# A nanobody interface on the helix and strand of acetolactate synthase

The target is acetolactate synthase from Candidatus Kaiserbacteria, possibly a single domain of it: MRYEIRITSENAPGTLYRIAGTMLRKKINIESLHVQEIDPVRHLSQFTIEIFLEPDLMEKLIKQIQRIVEVTEAKYLAIGENGKA

The starting binder is a nanobody of 125 residues: EVQLVESGGGLVQPGGSLRLSCAASGFTISSYTMAWFRQAPGKEREGVSGILSLVGMPYYADSVKGRFTISSDNAKNTVYLQMNSLRPEDTAVYYCARSKRMMIGNLDSTSYWYWGKGTLVTVSS

This is the structural model for those sequences.
């Protein structure tokens, strides 16, 4: 399953490093990554990440991301089934 | 104009070390994923290592993990590949490449749009 993950967080460099490290340890490629500052006063950024992952594992992954202290919101959406097996 | 210039290739004995450099111009490496690929004679080009330069997150092909270290110096707009414990099967032309967009873990050559001319590494007795 192809997923889009949207993450809102403080400490964008530190949060990105932690998420990327987690993905690599789980052997999950980040196929696309975009980072945008959405609130300069609060120093909040949004990550938009595309991955391929099994549905059962996606629910476990999003819960792990949501536990990161700098992350204020994390959610995902299925966006296709056309990933390479 | 995007340019990638590799250097540091040469002849080395098995067990030896080399350090490759890729000087980038025309763009800022911290906005992309940078990677090294290699192509041995008669073989397909294969991914070696990548780095998300924004945060310095490295990634390696299994065949080189533990022996090669990718790094970046964003102030110098340069990517490095430290190659240790070299083997004859590491003999190849090594290419620096820049991704289409930021990514991690992807070493498929079709995801990389800009390429240097390569530097030859020969590992032989």
């Amino acid at each position: 399953m192809r997923y889009e993950i949207r993450i809102t967080s403080e400490n964008a460099p530190g949060t990105l490093y932690r998420i990327a490290g987690t993905m690599l340890r789980k052997k999950i490629n980040i196929e696309s990554l975009h980072v945008q500052e959405i609130d300069p006063v609060r120093h909040l950024s949004q990550f938009t990440i595309e991955i391929f992952l099994e549905p059962d594992l996606m629910e476990k992954l999003i819960k792990q991301i949501q536990r990161i202290v700098e992350v204020t919101e994390a959610k995902y959406l299925a966006i296709g089934e056309n990933g390479k097996a | 104009e995007v340019q990638l210039v590799e250097s540091g290739g040469g002849l080395v004995q098995p067990g030896g070390s080399l350090r490759l450099s890729c000087a980038a111009s025309g763009f800022t490496i911290s906005s992309y994923t940078m990677a090294w690929f290699r192509q041995a004679p008669g073989k397909e080009r294969e991914g070696v290592s990548g780095i998300l330069s924004l945060v310095g997150m490295p990634y390696y092909a299994d065949s080189v993990k533990g022996r090669f270290t990718i790094s970046s110096d964003n102030a110098k707009n340069t990517v490095y590949l430290q190659m240790n414990s070299l083997r004859p099967e590491d003999t190849a032309v090594y290419y620096c490449a820049r991704s289409k967009r930021m990514m991690i873990g992807n070493l498929d050559s079709t995801s990389y749009w800009y390429w240097g001319k390569g530097t030859l590494v020969t590992v032989s007795s």

The site has two parts. A target helix presents a largely nonpolar face made of P13, L16, Y17, A20, G21 and L24. Beside it, N29 and I30 lead from a loop into a strand carrying E31, S32, L33 and V35. The binder's CDR2 lies against the helix, while its CDR3 runs along the loop and strand.

Nothing here was assayed: all structures and effects on binding are a model's predictions. Each trial is made on, and compared with, the best design so far, called the template. Residues are numbered sequentially along each chain, not by an antibody scheme.

## The CDR2 face and the CDR3 edge

Trial 1 makes the replacement L52F in CDR2, and predicted binding is much weaker. The binder's leucine rests against target L16, whereas the phenylalanine variant finds no reliable pose. Both side chains are hydrophobic, so the likely difficulty is fitting a broad, rigid ring there.

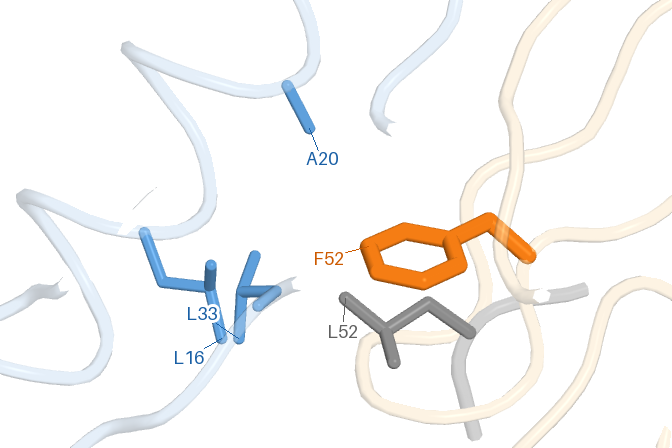
L52F beside target L16, A20 and L33, with the old side chain gray, the new one orange and target residues blue. Throughout, dashed lines are the polar contacts of just the one model drawn; the text counts only contacts that most of the models share.

In trial 2, N106D in CDR3 is predicted to bind far more weakly. The binder's N106 hydrogen-bonds to target E31. Aspartate has almost the same shape, but trades a hydrogen-bond donor for a negative charge near another carboxylate, which plausibly explains why the model cannot place the variant with confidence.

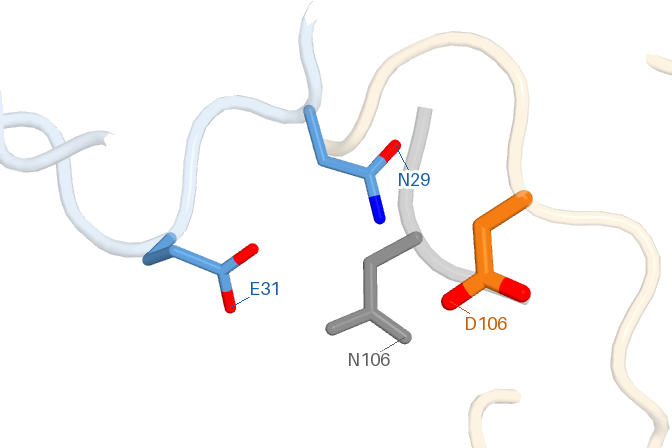
N106D with target N29 and E31.

Trial 3 combines M103L/G105E/N106S in CDR3 and is expected to be a much weaker binder, with no dependable pose. In the template, M103 only grazes target I30 and E31, and G105 grazes L24 and N29. Glutamate adds bulk and charge where there was no side chain, and serine may be too short to keep N106's bond to E31. Their effects cannot be separated.

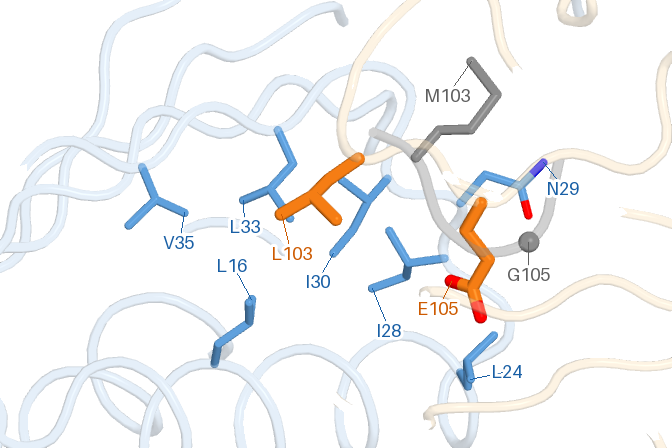
M103L and G105E overlaid on the template's pose, near target L24, N29, I30 and L33.

With Y59F/I104G/N106D in trial 4, predicted binding is greatly reduced and the pose is uncertain. The binder's Y59 leans on target L24, while I104 sits against A20, L24 and I30 and makes a backbone hydrogen bond to I30. Glycine removes that hydrophobic side chain, but N106D was already damaging alone, so little can be learned about the other replacements.

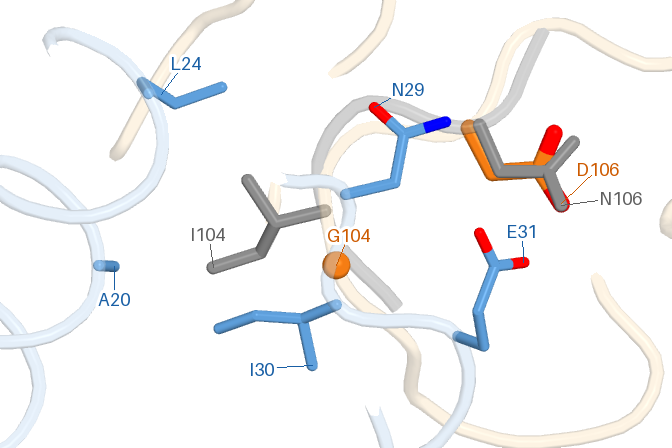
I104G and N106D overlaid on the template's pose, with target A20, L24, I30 and E31.

Trial 5, R101F/I104L in CDR3, gives much weaker predicted binding and no settled complex. The binder's R101 lies against target S32, a polar neighbour with little to offer a phenyl ring. Leucine at 104 stays hydrophobic but lacks isoleucine's β-branch, which favors an extended backbone suited to pairing with target I30. Either change could be responsible.

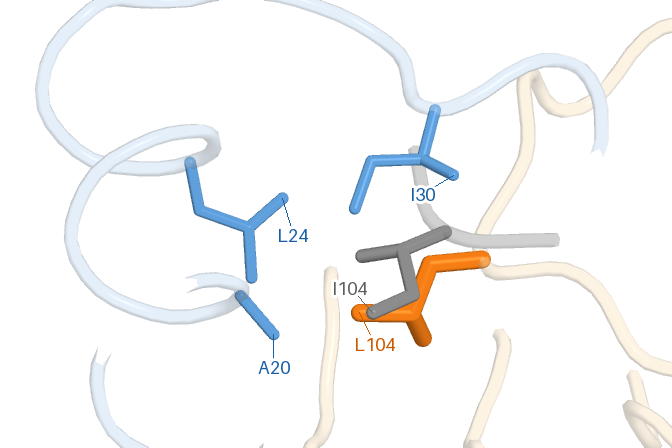
I104L overlaid on the template's pose, among target A20, L24 and I30.

Trial 6 introduces M57K in CDR2, and the variant is predicted to bind much more weakly. Methionine spreads across target Y17, A20, G21 and L24. Lysine is similarly long and flexible, yet yields no trustworthy pose, probably because this nonpolar stretch of helix cannot compensate for burying a charge.

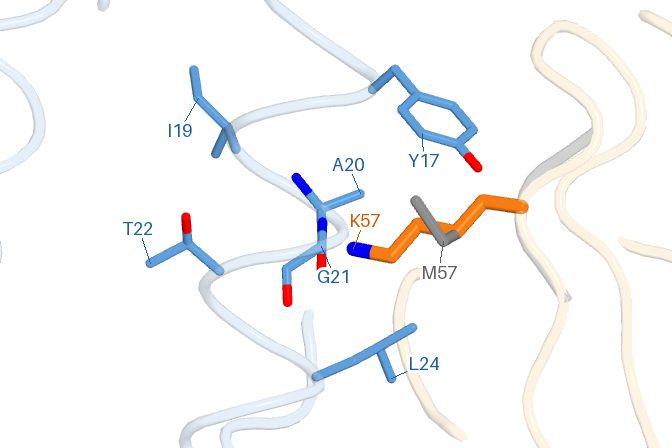
M57K overlaid on the template's pose, facing target Y17, A20, G21 and L24.

For M102Q/M103R/I104V, the CDR3 replacements of trial 7, predicted binding is far weaker. The binder's M102 touches target L33 and pairs with its backbone, as I104 does with I30. The variant makes 102 polar, 103 charged and 104 smaller, all within this short paired segment. It cannot be placed reliably, and no single cause can be assigned.

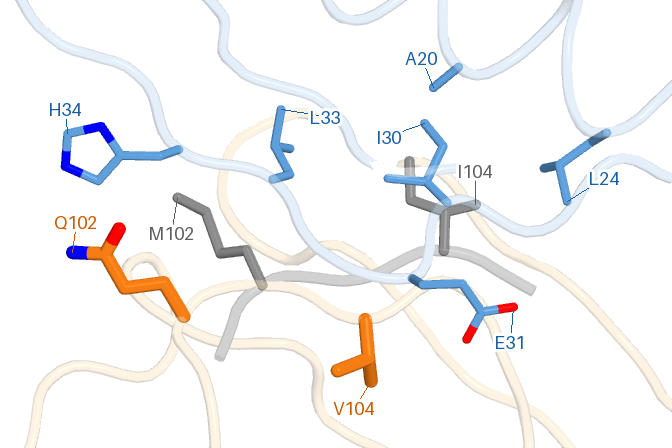
I104V and M102Q overlaid on the template's pose, along target I30, E31, L33 and H34.

Trial 8 spans both loops with L54R/Y59G/G105R and is expected to be a far weaker binder, again without a clear pose. It removes the ring that the binder's Y59 lays on target L24 and puts arginines at two positions that only brush the target, 54 near L16 and 105 near L24 and N29. Lost packing, crowding and charge may all contribute.

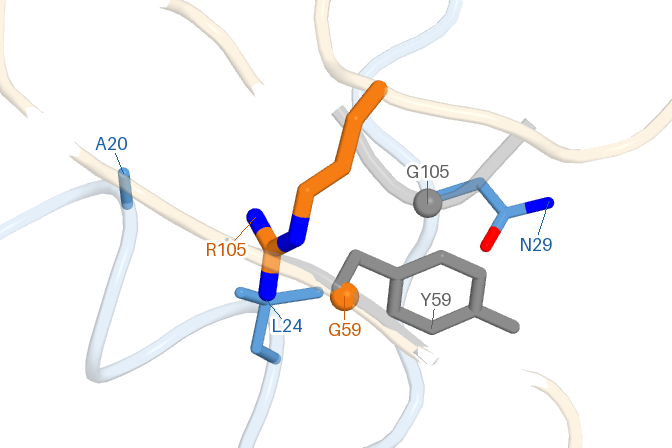
G105R and Y59G overlaid on the template's pose, with target A20, L24 and N29.

## The start of the helix and the flanks of the interface

Trial 9 makes V55I in CDR2, and predicted binding is stronger. Valine contacts target P13, L16 and Y17; isoleucine keeps L16 and Y17 but not P13, and the binder's L52 stops packing against L16. The contacts alone therefore do not explain the gain, though an extra carbon on the same β-branched frame may fill the hydrophobic surface better. This design becomes the template.

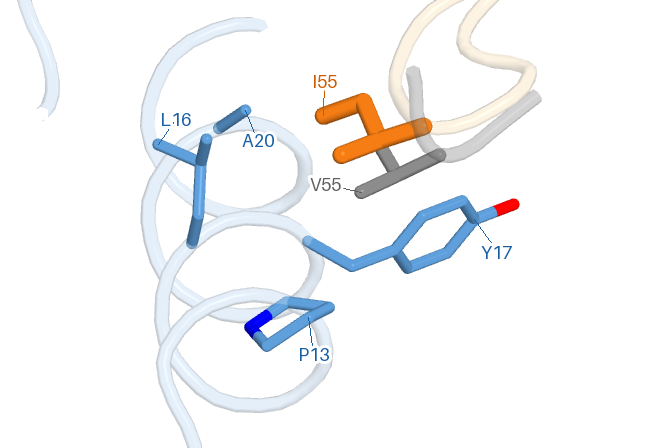
V55I against target P13, L16, Y17 and A20.

In trial 10, R101T in CDR3 leaves predicted binding sharply reduced. Arginine's only steady contact is with target S32, which hardly accounts for the threonine variant having no credible pose. Its reach, or its positive charge near target E31, may matter, although no salt bridge is seen.

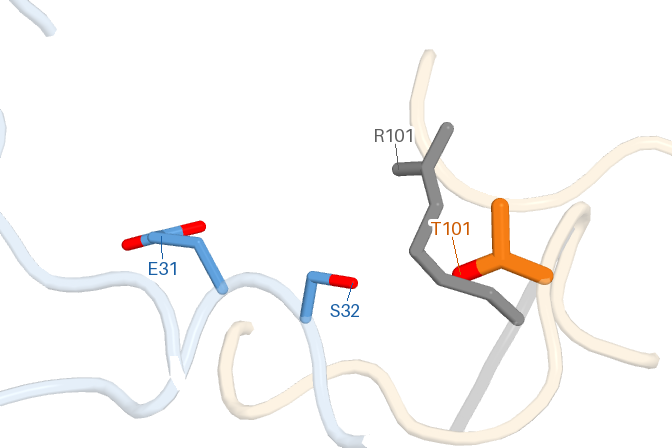
R101T overlaid on the template's pose, beside target E31 and S32.

Trial 11, L52Y/Y59F/I104S, is predicted to bind much more weakly, and its placement is unresolved. The binder's L52 now just brushes target L33, and tyrosine there repeats the ring tried in trial 1. Serine at 104 puts a small polar group where isoleucine meets target L24 and I30. Both are plausible causes, and they mask any effect of losing Y59's hydroxyl.

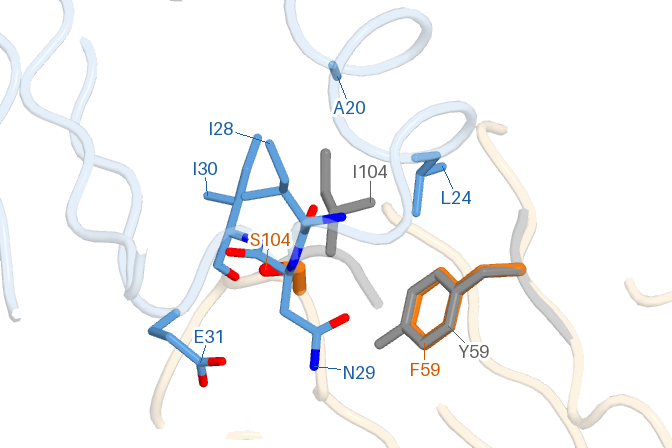
I104S and Y59F overlaid on the template's pose, with target A20, L24 and I30.

After T110S in trial 12, predicted binding is essentially unchanged. Neither residue at this CDR3 position makes lasting contact with the target, so dropping a methyl group has little to disturb. The template keeps T110.

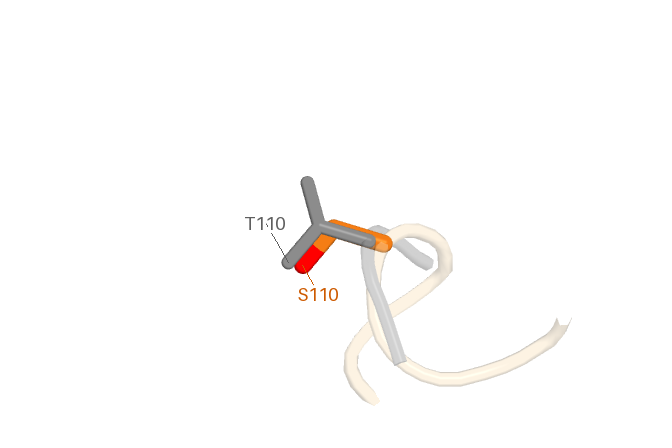
T110S, with no target residue close enough to be drawn.

Trial 13 brings together M57Y/R101Y/I104L, and predicted binding is much weaker, with no convincing pose. Tyrosines displace the binder's methionine on target Y17, A20 and L24 and its arginine on S32, while leucine returns beside I30. Since losing R101 was costly alone, this result does not establish how the helix receives a ring at 57.

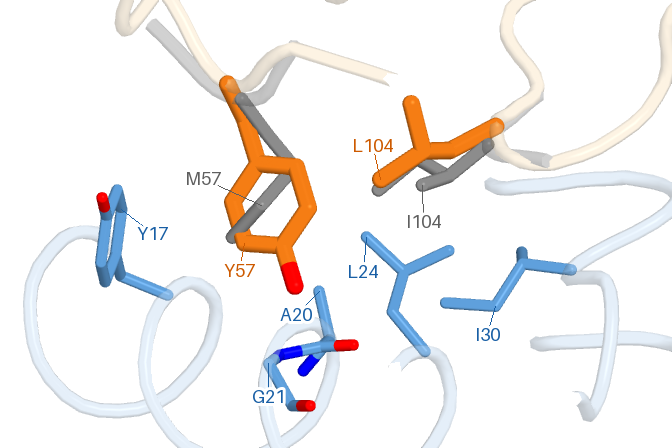
M57Y and I104L overlaid on the template's pose, near target Y17, A20, L24 and I30.

The CDR2 pair G56Q/P58E in trial 14 is expected to be a much weaker binder. The binder's G56 and P58 only skim target Y17 and L24, respectively, yet the variant has no well-defined pose. Glycine permits unusual backbone angles and proline restricts them, so these residues may shape the loop that presents I55 and M57.

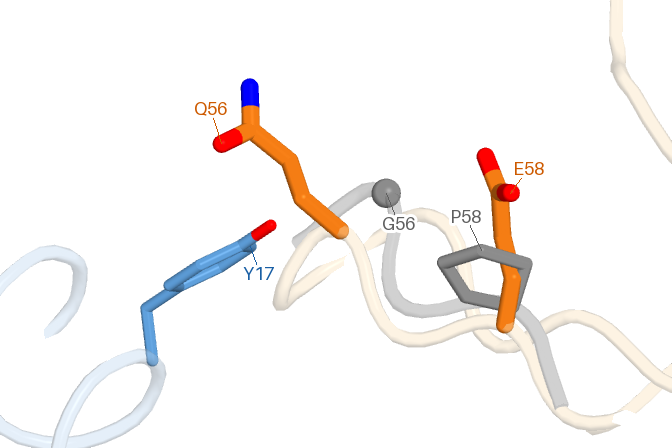
G56Q and P58E overlaid on the template's pose, near target Y17.

## The backbone pairing and the middle of the helix

Trial 15 makes I104V/S111K in CDR3, and predicted binding is improved. Valine retains isoleucine's packing on target L24 and I30 and its backbone bond to I30, consistent with a β-branched residue suiting this spot. Position 111 has no steady target contact before or after. The contacts do not reveal which replacement helps, and both pass into the template.

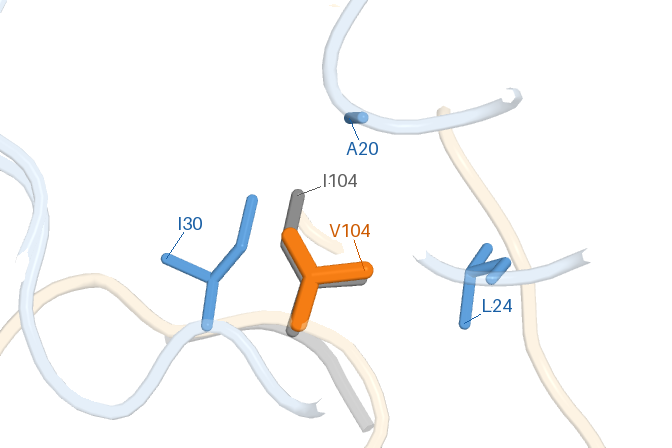
I104V among target A20, L24 and I30.

Trial 16, M57F/M102Q/W113E, is predicted to bind more tightly. The binder's F57 covers target Y17, A20 and L24 and regains G21, which methionine had ceased to contact; a flat ring may sit well over small alanine and glycine residues. Q102 preserves both the packing and the backbone bond with target L33. Position 113 in CDR3 stays off the interface, and V104 no longer packs against target L24.

No replacement can be credited alone, and all three are carried forward. With Q102 and V104 both accommodated, M103R becomes the main suspect in trial 7, although the surrounding sequence has since changed.

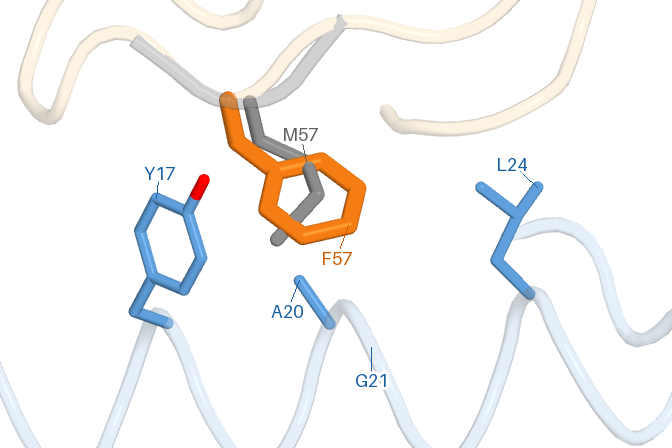
M57F over target Y17, A20, G21 and L24.

With L52I/G105L in trial 17, predicted binding is far weaker. Position 52 gives up its packing on target L33 and only grazes L16 and A20. The binder's L105 presses on target M23, L24 and I30 and takes over V104's backbone bond to I30, while the bond to L33 passes from Q102 to M103. CDR3 has thus slipped by one residue, perhaps because the new leucine competes for V104's place. Neither replacement is tested alone, and the template is retained.

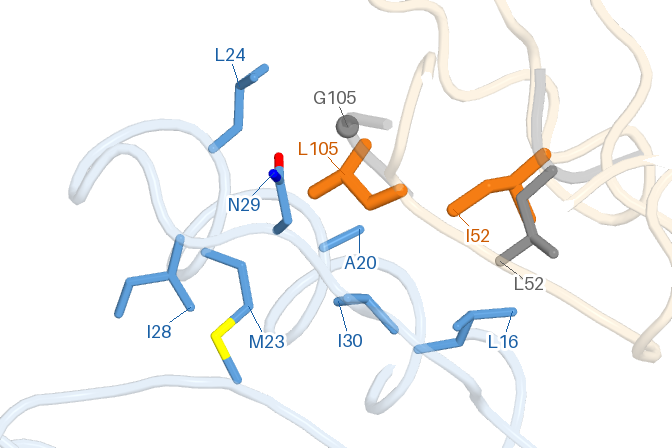
G105L and L52I with target L16, A20, M23, L24 and I30.

Trial 18 makes P58L in CDR2, and the variant is predicted to bind far more weakly, with no secure pose. Proline makes only glancing contact with target Y17 and L24. As in trial 14, the likelier loss is its restraint on the loop, here between the binder's F57 and Y59.

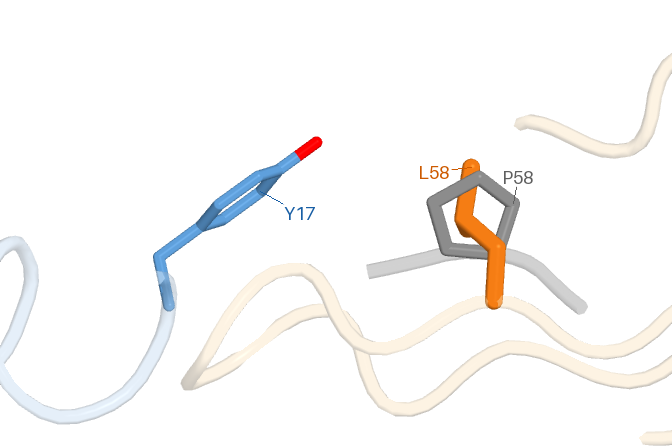
P58L overlaid on the template's pose, beside target Y17.

## What the target asks of a binder

The best design is that of trial 16, carrying V55I/M57F/M102Q/I104V/S111K/W113E: EVQLVESGGGLVQPGGSLRLSCAASGFTISSYTMAWFRQAPGKEREGVSGILSLIGFPYYADSVKGRFTISSDNAKNTVYLQMNSLRPEDTAVYYCARSKRQMVGNLDSTKYEYWGKGTLVTVSS

Its interface is modelled with confidence, and its predicted binding is much stronger than that of the starting design.

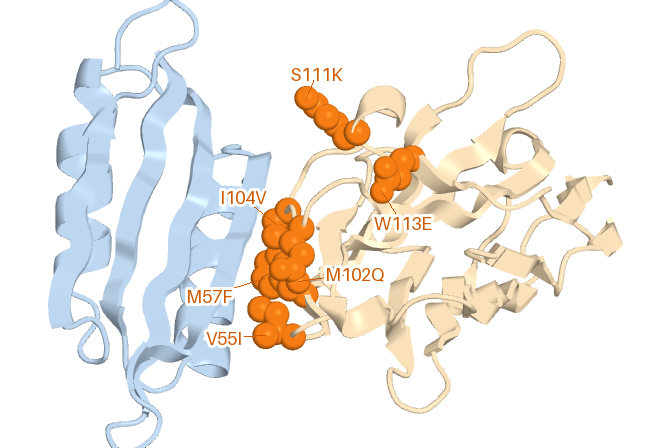
The whole final complex, with the target pale blue, the binder pale orange and side chains that differ from the start as orange spheres.

On the helix, the predictions favor hydrophobic cover from CDR2. In the final design, I55 meets target P13, L16 and Y17, F57 spans Y17, A20, G21 and L24, and Y59 rests on L24, while L52 reaches across to L33. Only the choice of isoleucine at 55 is supported as a gain in isolation.

Along the strand, they favor a CDR3 held in register by backbone bonds from 102 to target L33 and from 104 to I30. Position 102 accepts methionine or glutamine, and 104 suits a β-branched hydrophobic residue, with valine finally lying against target A20 and I30. The binder's N106 offers a neutral hydrogen-bond partner to target E31, and R101 is best retained.

The predictions argue against a ring at 52, lysine at 57, an acid at 106 and the loss of P58. More tentatively, since they were only replaced in combinations, the glycines at 56 and 105 are worth keeping, however little they touch the target.